Mutating a minibinder against the ribonuclease VapC

The target is the ribonuclease VapC from Pseudomonadota.

Target sequence: MYLIDTNIIIYHLANMPQAVYFLDNHRNQLAISTITVAEVLSFPMNDETLATMHRFLEDNFTWLDVSRDIVLKTAEIRRQKKTKTPDALIAATALQHGLILVSRNEKDFKHLPLKLINPMGN

Starting binder, a 64-residue minibinder: MLEKFREILREIYGIKNKEEALKEFEKLFKERFGSEEDEGISEEAKSLFQFFFFILLKVFELLQ

Backbone model:
Amino acid sequence: MYLIDTNIIIYHLANMPQAVYFLDNHRNQLAISTITVAEVLSFPMNDETLATMHRFLEDNFTWLDVSRDIVLKTAEIRRQKKTKTPDALIAATALQHGLILVSRNEKDFKHLPLKLINPMGN
Amino acid sequence: MLEKFREILREIYGIKNKEEALKEFEKLFKERFGSEEDEGISEEAKSLFQFFFFILLKVFELLQ
Repeated sequence: MYLIDTNIIIYHLANMPQAVYFLDNHRNQLAISTITVAEVLSFPMNDETLATMHRFLEDNFTWLDVSRDIVLKTAEIRRQKKTKTPDALIAATALQHGLILVSRNEKDFKHLPLKLINPMGN
Repeated sequence: MLEKFREILREIYGIKNKEEALKEFEKLFKERFGSEEDEGISEEAKSLFQFFFFILLKVFELLQ
């Protein structure tokens, strides 16, 4: 199962082939943190577009809540190296669930012992 | 209607310059939906233009 970062959702919305193909090829194996859901649904959009986006996230991803164990792992990550809380939360979620993180931001996660795929290539 | 905007974004995908891409996005929107002053452009189309303009800005922010 793959944990999808916000930047991949943005690339999919922009119809970029690499993100579209990755998500299509791994349908039913996709997870998303509820932090990422909050981020995406906070984008400026009208009620109709918001409802469409909400359904897209509901229908295509397993939602992973921020558990106490994830919170504690997040704190541990941030103590070891200066890391923004959203990035540390996503990384902690991937580590706690044993998931492959899918993100374009390879440099922000290189210090962590997690598996990472960047479908965008660079 | 969402898919029509995603098609426009696919068509401009190869444009590397941010300002050029934004100009082309607006040009294609006007060609396919009319100008912003056109009485025929729905509020839905205007709202989606703003949303996908935001998405395009986010794409260029991420490519840095």

All structures here are computed, and so is every verdict on whether a change helps binding, hurts it or leaves it alone; nothing is measured.

The first candidate is R6E + L9Y, both in the binder's first helix. Arg6 hydrogen bonds to the target's Asn15 and to the backbone of His12 and Leu13, while Leu9 rests against target Ala14. The candidate is far less likely to bind, by the model, and has no reliable docked structure. Glutamate cannot donate hydrogen bonds as arginine does, and tyrosine may crowd Ala14, so either could be responsible.

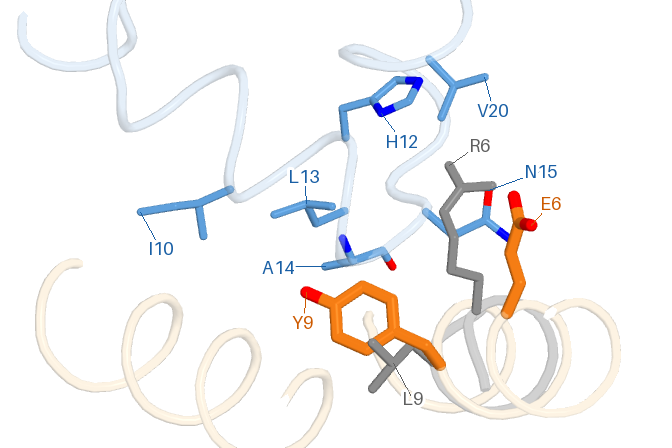
R6E + L9Y overlaid on the earlier pose near target His12, Leu13, Ala14 and Asn15, with old side chains gray, new ones orange and target residues blue. Each close-up shows one of several predicted models, with close polar atoms joined by dashes; only those that persist from model to model count as bonds in the text.

R6L + L9M replaces the same hydrogen-bonding arginine and the same leucine beside target Ala14. The modelled interaction gets much weaker, and the binder finds no convincing placement. Methionine is a mild substitute for leucine, so suspicion falls on position 6, where a hydrocarbon side chain cannot reproduce the arginine's bonds.

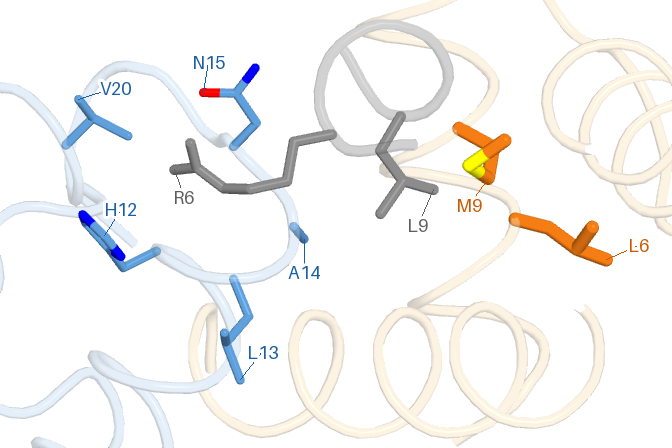
R6L + L9M overlaid on the earlier pose beside target His12 through Asn15.

L2H + L63E changes both ends of the binder. Leu2 lies against target Thr52, and Leu63, in the third helix, only grazes target Tyr11 and Arg104. The pair is predicted to weaken binding greatly. Glu63 gains a hydrogen bond to Tyr11 and a salt bridge with Arg104, but His2 makes no lasting contact, the binder shifts, and its Arg6 and Arg10 lose bonds to target Asn15. An attractive new salt bridge evidently need not pay for disruption elsewhere.

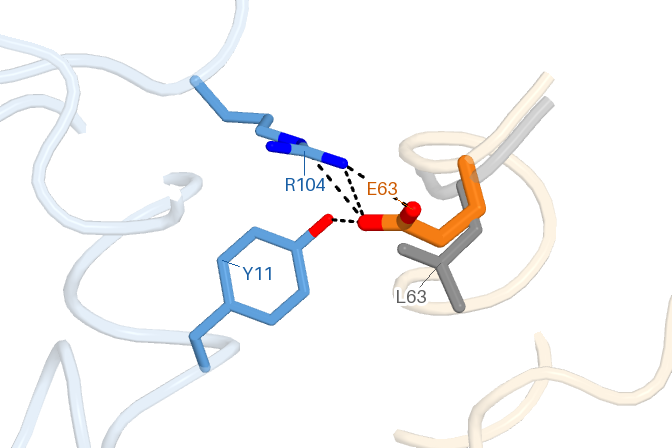
L63E with target Tyr11 and Arg104.

In L9M + L63Q, the binder gives up the leucine on target Ala14 and the one skimming Tyr11 and Arg104. Predicted binding is essentially unchanged, so the starting design remains the running best. Met9 keeps the Ala14 contact and Gln63 stays peripheral, while binder Leu2 and Val59 slip off target Thr52 and Met16, respectively. Since methionine seems acceptable here, R6L becomes the likelier cause of the loss in R6L + L9M.

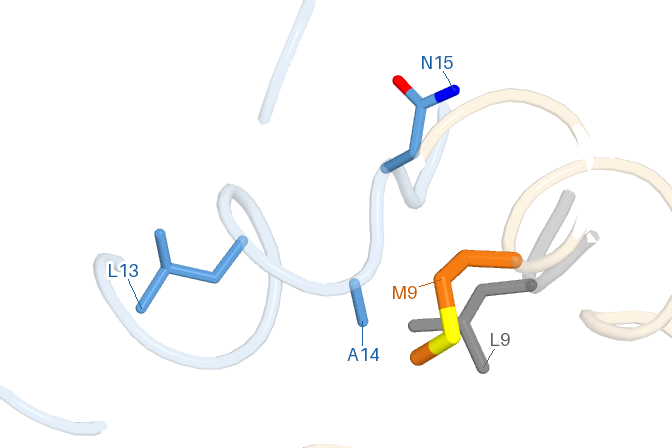
L9M beside target Leu13, Ala14 and Asn15.

Next comes R10H + L62K. Binder Arg10 hydrogen bonds to target Asn15 and leans on Pro17; Leu62, late in the third helix, nestles against target Asn7, Ile10 and Tyr11. By the model, this candidate is much less likely to bind, and its position on the target is uncertain. Histidine may lack the reach of arginine, and lysine brings a charge to a largely nonpolar patch.

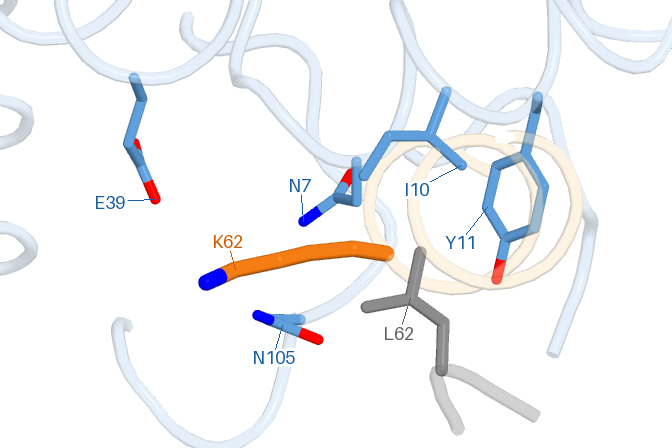
L62K overlaid on the earlier pose near target Asn7, Ile10 and Tyr11.

F51R + L63V alters the third helix, at Phe51, which sits against target Phe43, Met45 and Thr49, and at the lightly engaged Leu63. Modelled binding falls sharply, leaving no dependable complex to inspect. The probable cost is putting a charged group among greasy side chains, although the valine's share is unknown.

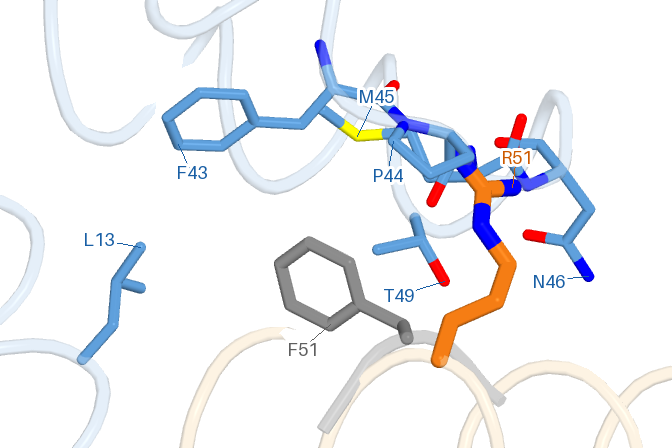
F51R overlaid on the earlier pose near target Phe43, Met45 and Thr49.

F51W + L63I revisits the binder's phenylalanine on target Phe43 and Met45 and its leucine near Tyr11. This too is predicted to weaken binding greatly, with no trustworthy docking. Both replacements are hydrophobic, so that property alone is not enough. Tryptophan may be too large, or position 63 may dislike the branching near the backbone that isoleucine and valine share.

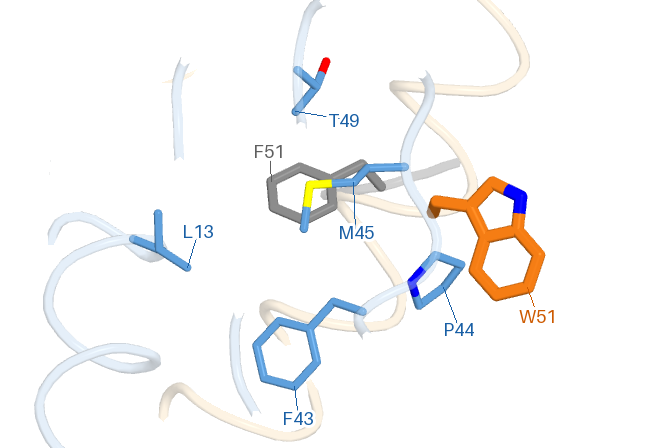
F51W overlaid on the earlier pose near target Leu13, Phe43 and Met45.

E37K + F54N pairs a binder loop residue, Glu37, which has no regular target contact, with Phe54 of the third helix, which covers target Phe43 and Pro44. The modelled interaction gets stronger, and this candidate becomes the running best. Lys37 stays out of contact, and Asn54 touches only Phe43. Binder Ser47 now hydrogen bonds to target Thr49 and the Asn46 backbone, and Glu44 meets target Glu48, while Phe51 leaves Thr49 and Val59 leaves Tyr11. A smaller residue at 54 may let the helix settle differently, but the charge reversal at 37 could also contribute.

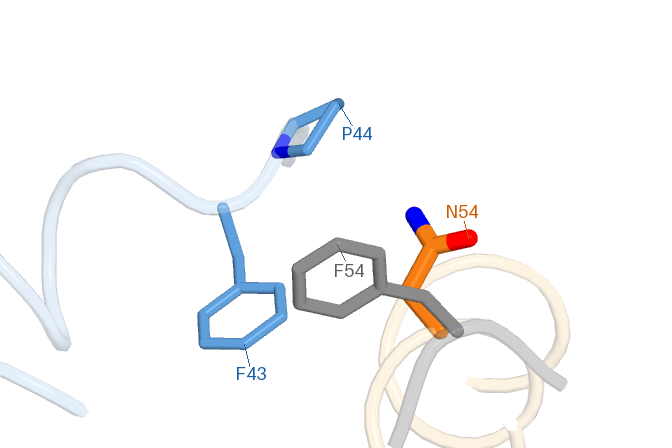
F54N beside target Phe43 and Pro44.

On this new background comes E44T + N54G. Binder Glu44, early in the third helix, lies close to the like-charged target Glu48, and Asn54 touches target Phe43. The candidate is far less likely to bind, by the model. Thr44 merely brushes target Thr52 and Arg55, Gly54 loses hold of the target, and binder Leu62 drops a backbone hydrogen bond to target Arg104. Glycine offers nothing to pack with and tends to loosen helices, which may outweigh any relief of charge repulsion.

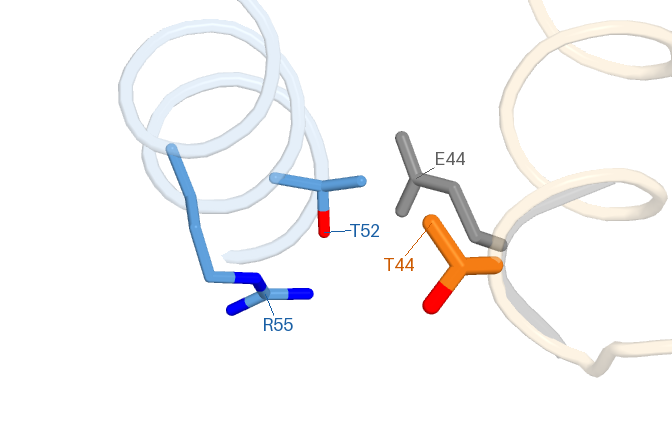
E44T near target Thr52 and Arg55, with the old binder overlaid on the new pose.

R6K + S47M changes two of the binder's hydrogen-bonding residues: Arg6, which engages target His12 and Asn15, and Ser47, which engages Asn46 and Thr49. A large loss of binding is predicted, and no clear binding mode emerges. Lysine keeps the charge but lacks arginine's broad, forked donor group, and methionine has no hydroxyl. Either loss could be enough.

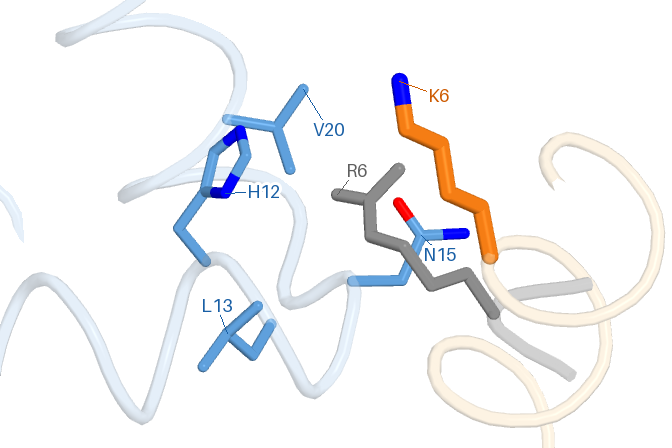
R6K overlaid on the earlier pose near target His12, Leu13 and Asn15.

L9I + E43I puts isoleucine in place of binder Leu9, on target Ala14, and Glu43, which only just reaches target Asn46. The modelled interaction becomes much weaker. Both new residues keep the same contacts, and the only visible loss is between binder Val59 and target Met16. The contacts do not explain so large a drop.

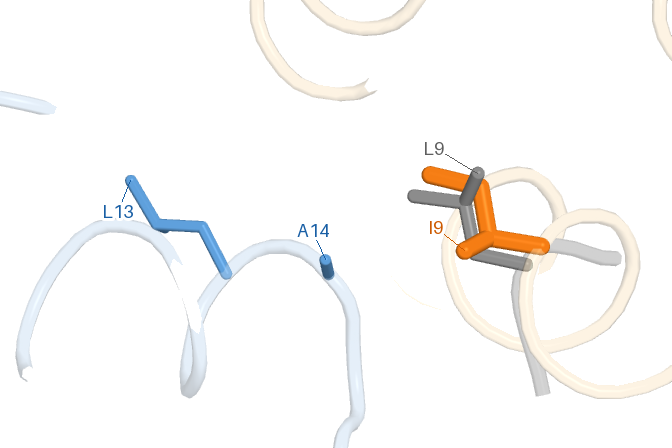
L9I beside target Leu13 and Ala14.

The next candidate is R10I + F51E. In the running best, Arg10 lies along target Asn15 and Pro17, and Phe51 is set among target Phe43, Met45 and Met53. Binding is far less likely, by the model, which cannot place the binder with confidence. A carboxylate in that hydrophobic cluster is probably costly, and isoleucine also removes the long polar reach at position 10.

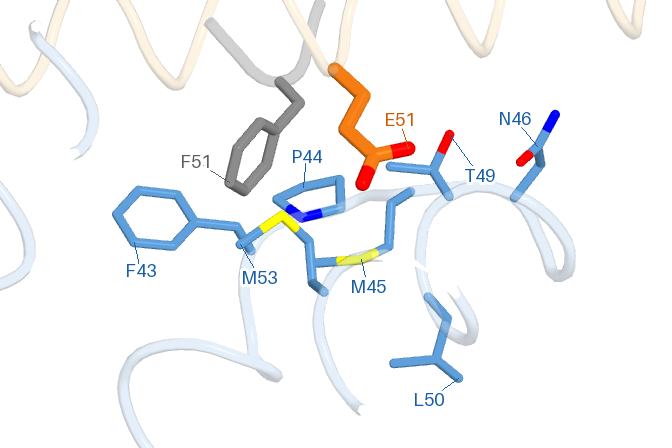
F51E overlaid on the earlier pose near target Phe43, Met45 and Met53.

E43Y + F51L takes away the binder's slight Glu43 contact with target Asn46 and its aromatic ring among Phe43, Met45 and Met53. The mutations are predicted to weaken binding severely, and the docking is again unreliable. Charged, larger and smaller replacements for Phe51 have now all fared badly. This suggests a close fit for phenylalanine, though each came with a second mutation.

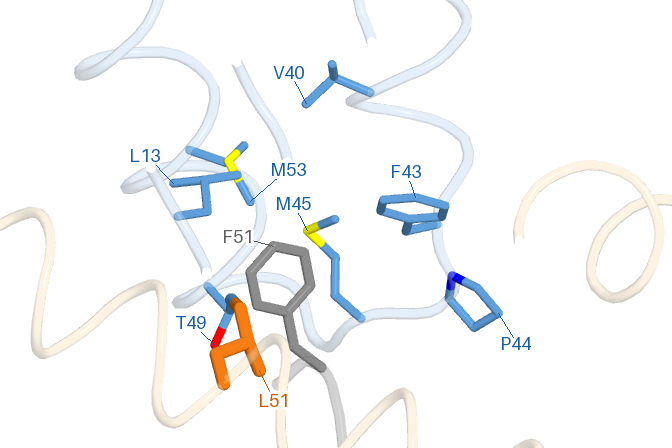
F51L among target Leu13, Phe43, Met45 and Met53.

L2F + R6L returns to the first helix, where binder Leu2 touches target Thr52 and Arg6 bonds to target His12 and Asn15. The modelled interaction is much weaker, with no well-defined complex. R6L has now done poorly with two different partners, which points to the missing arginine and says little about phenylalanine at position 2.

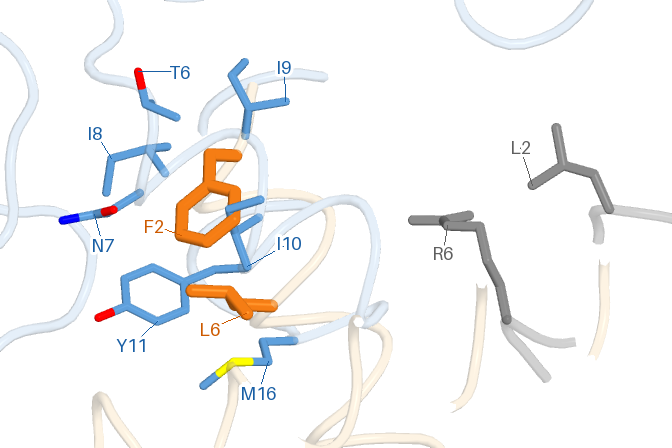
R6L + L2F overlaid on the earlier pose, with target Thr6 through Tyr11 and Met16 drawn.

E44V + L48M changes positions a turn apart in the binder's third helix, Glu44 next to target Glu48 and Leu48 on target Thr49. This candidate is much less likely to bind, by the model. Val44 hardly reaches Glu48, Met48 stays on Thr49, and binder Phe51 regains Thr49. Farther away, binder Arg6, Arg10 and Leu62 lose contacts with target His12, Pro17 and Arg104, respectively. Removing a repulsion is no guarantee of a gain, perhaps because it disturbs how the whole binder sits.

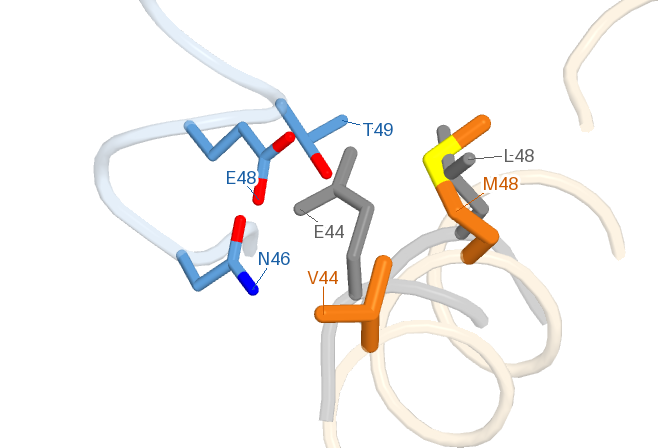
E44V + L48M near target Asn46, Glu48 and Thr49.

R6E + L9F again replaces the binder's arginine at target His12 and Asn15 and its leucine at Ala14. Predicted binding drops steeply, and no credible placement is found. The result echoes R6E + L9Y and has the same ambiguity: lost hydrogen bonds, a bulky ring at position 9, or both.

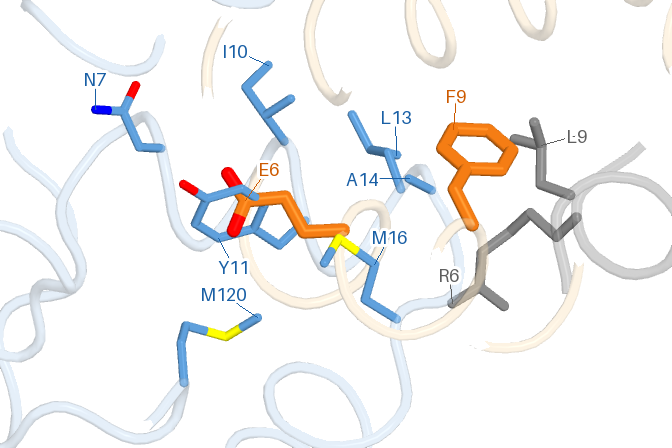
R6E + L9F overlaid on the earlier pose near target Leu13, Ala14 and Met16.

L9M + L48M swaps the binder's leucines on target Ala14 and Thr49 for methionines. The pair is predicted to strengthen binding and is carried forward, joining E37K + F54N in the running best. Met9 stays on Ala14, Met48 spans both Thr49 and Thr52, and binder Leu2 picks up target Phe56, although Val59 lets go of target Met16. Methionine's longer, flexible chain may fit these surfaces better. Neither mutation earns the credit alone, but the gain makes the valine the likelier problem in E44V + L48M.

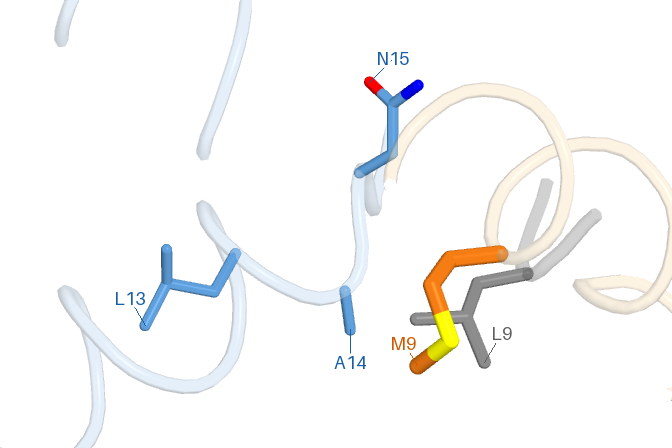
L9M with target Leu13, Ala14 and Asn15.

Y13N + E44T follows. Tyr13, in the binder's first helix, lies over target Met16 and Pro17 and hydrogen bonds to Gln18, while Glu44 still faces target Glu48. The modelled interaction holds about steady, and the running best is kept. Asn13 trades the tyrosine's contacts for a hydrogen bond to the target's Ala14 backbone, Thr44 hydrogen bonds to Glu48, and binder Arg6 adds a bond to target His12. These polar gains may offset the lost ring.

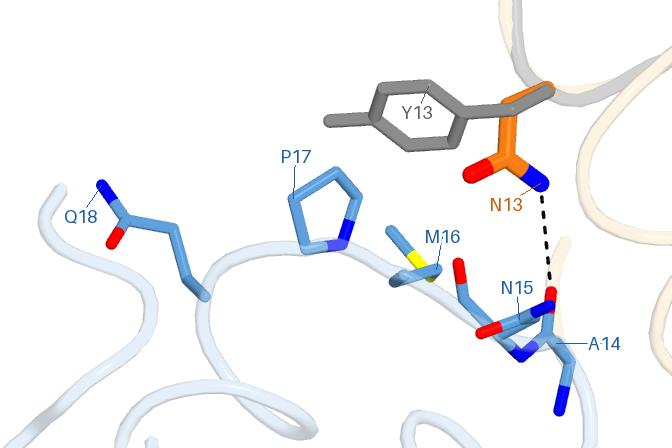
Y13N beside target Ala14 through Gln18.

E44T + N54G is now applied to the methionine-bearing running best, replacing the glutamate beside target Glu48 and the asparagine on target Phe43. Once more the candidate is far less likely to bind, by the model. Thr44 bonds to Glu48, but Gly54 scarcely meets Phe43, and binder Leu2, Met48 and Leu62 lose contacts with target Phe56, Thr52 and Arg104, respectively. Because E44T was tolerated alongside Y13N, glycine is the more probable cause.

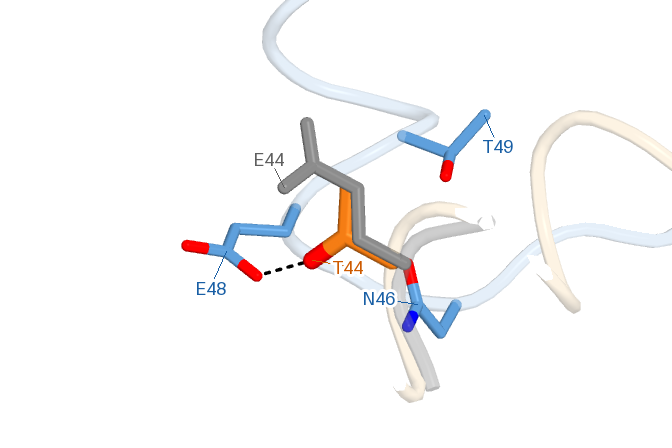
E44T near target Asn46, Glu48 and Thr49.

The best design overall carries L9M + E37K + L48M + F54N. It is more likely to bind than the start, by the model, and its interface is predicted with confidence.

Final binder: MLEKFREIMREIYGIKNKEEALKEFEKLFKERFGSEKDEGISEEAKSMFQFFFNILLKVFELLQ

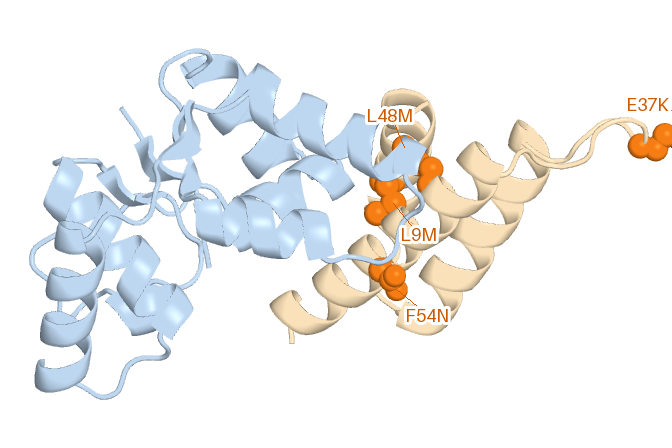
The whole final complex, with the target pale blue, the binder pale orange and side chains that differ from the start as orange spheres.

Since mutations came in pairs, what this target wants at any one position is an inference. On the binder's first helix, the predictions favor Arg6 and Arg10 for hydrogen bonds around target His12 and Asn15, and methionine or leucine at position 9 against Ala14. Position 13 appears more forgiving, accepting tyrosine or, alongside Thr44, asparagine.

On the third helix, they favor a hydrophobic core: Phe51 among target Leu13, Phe43, Met45 and Met53, the untested Ile55 beside it, and Leu62 on Asn7, Ile10 and Tyr11. Around that core they favor Ser47 bonding to target Asn46 and Thr49, Met48 across Thr49 and Thr52, and a modest side chain such as Asn54 on Phe43, with Leu2 from the first helix reaching target Phe56.

The predictions argue against replacing Arg6, even with lysine, against changing the size or charge of residue 51, and against lysine at 62, glycine at 54, and rings or isoleucine at 9. They also give no reason to chase a salt bridge at 63 or to remove the like-charged pair at 44 if the main contacts suffer for it.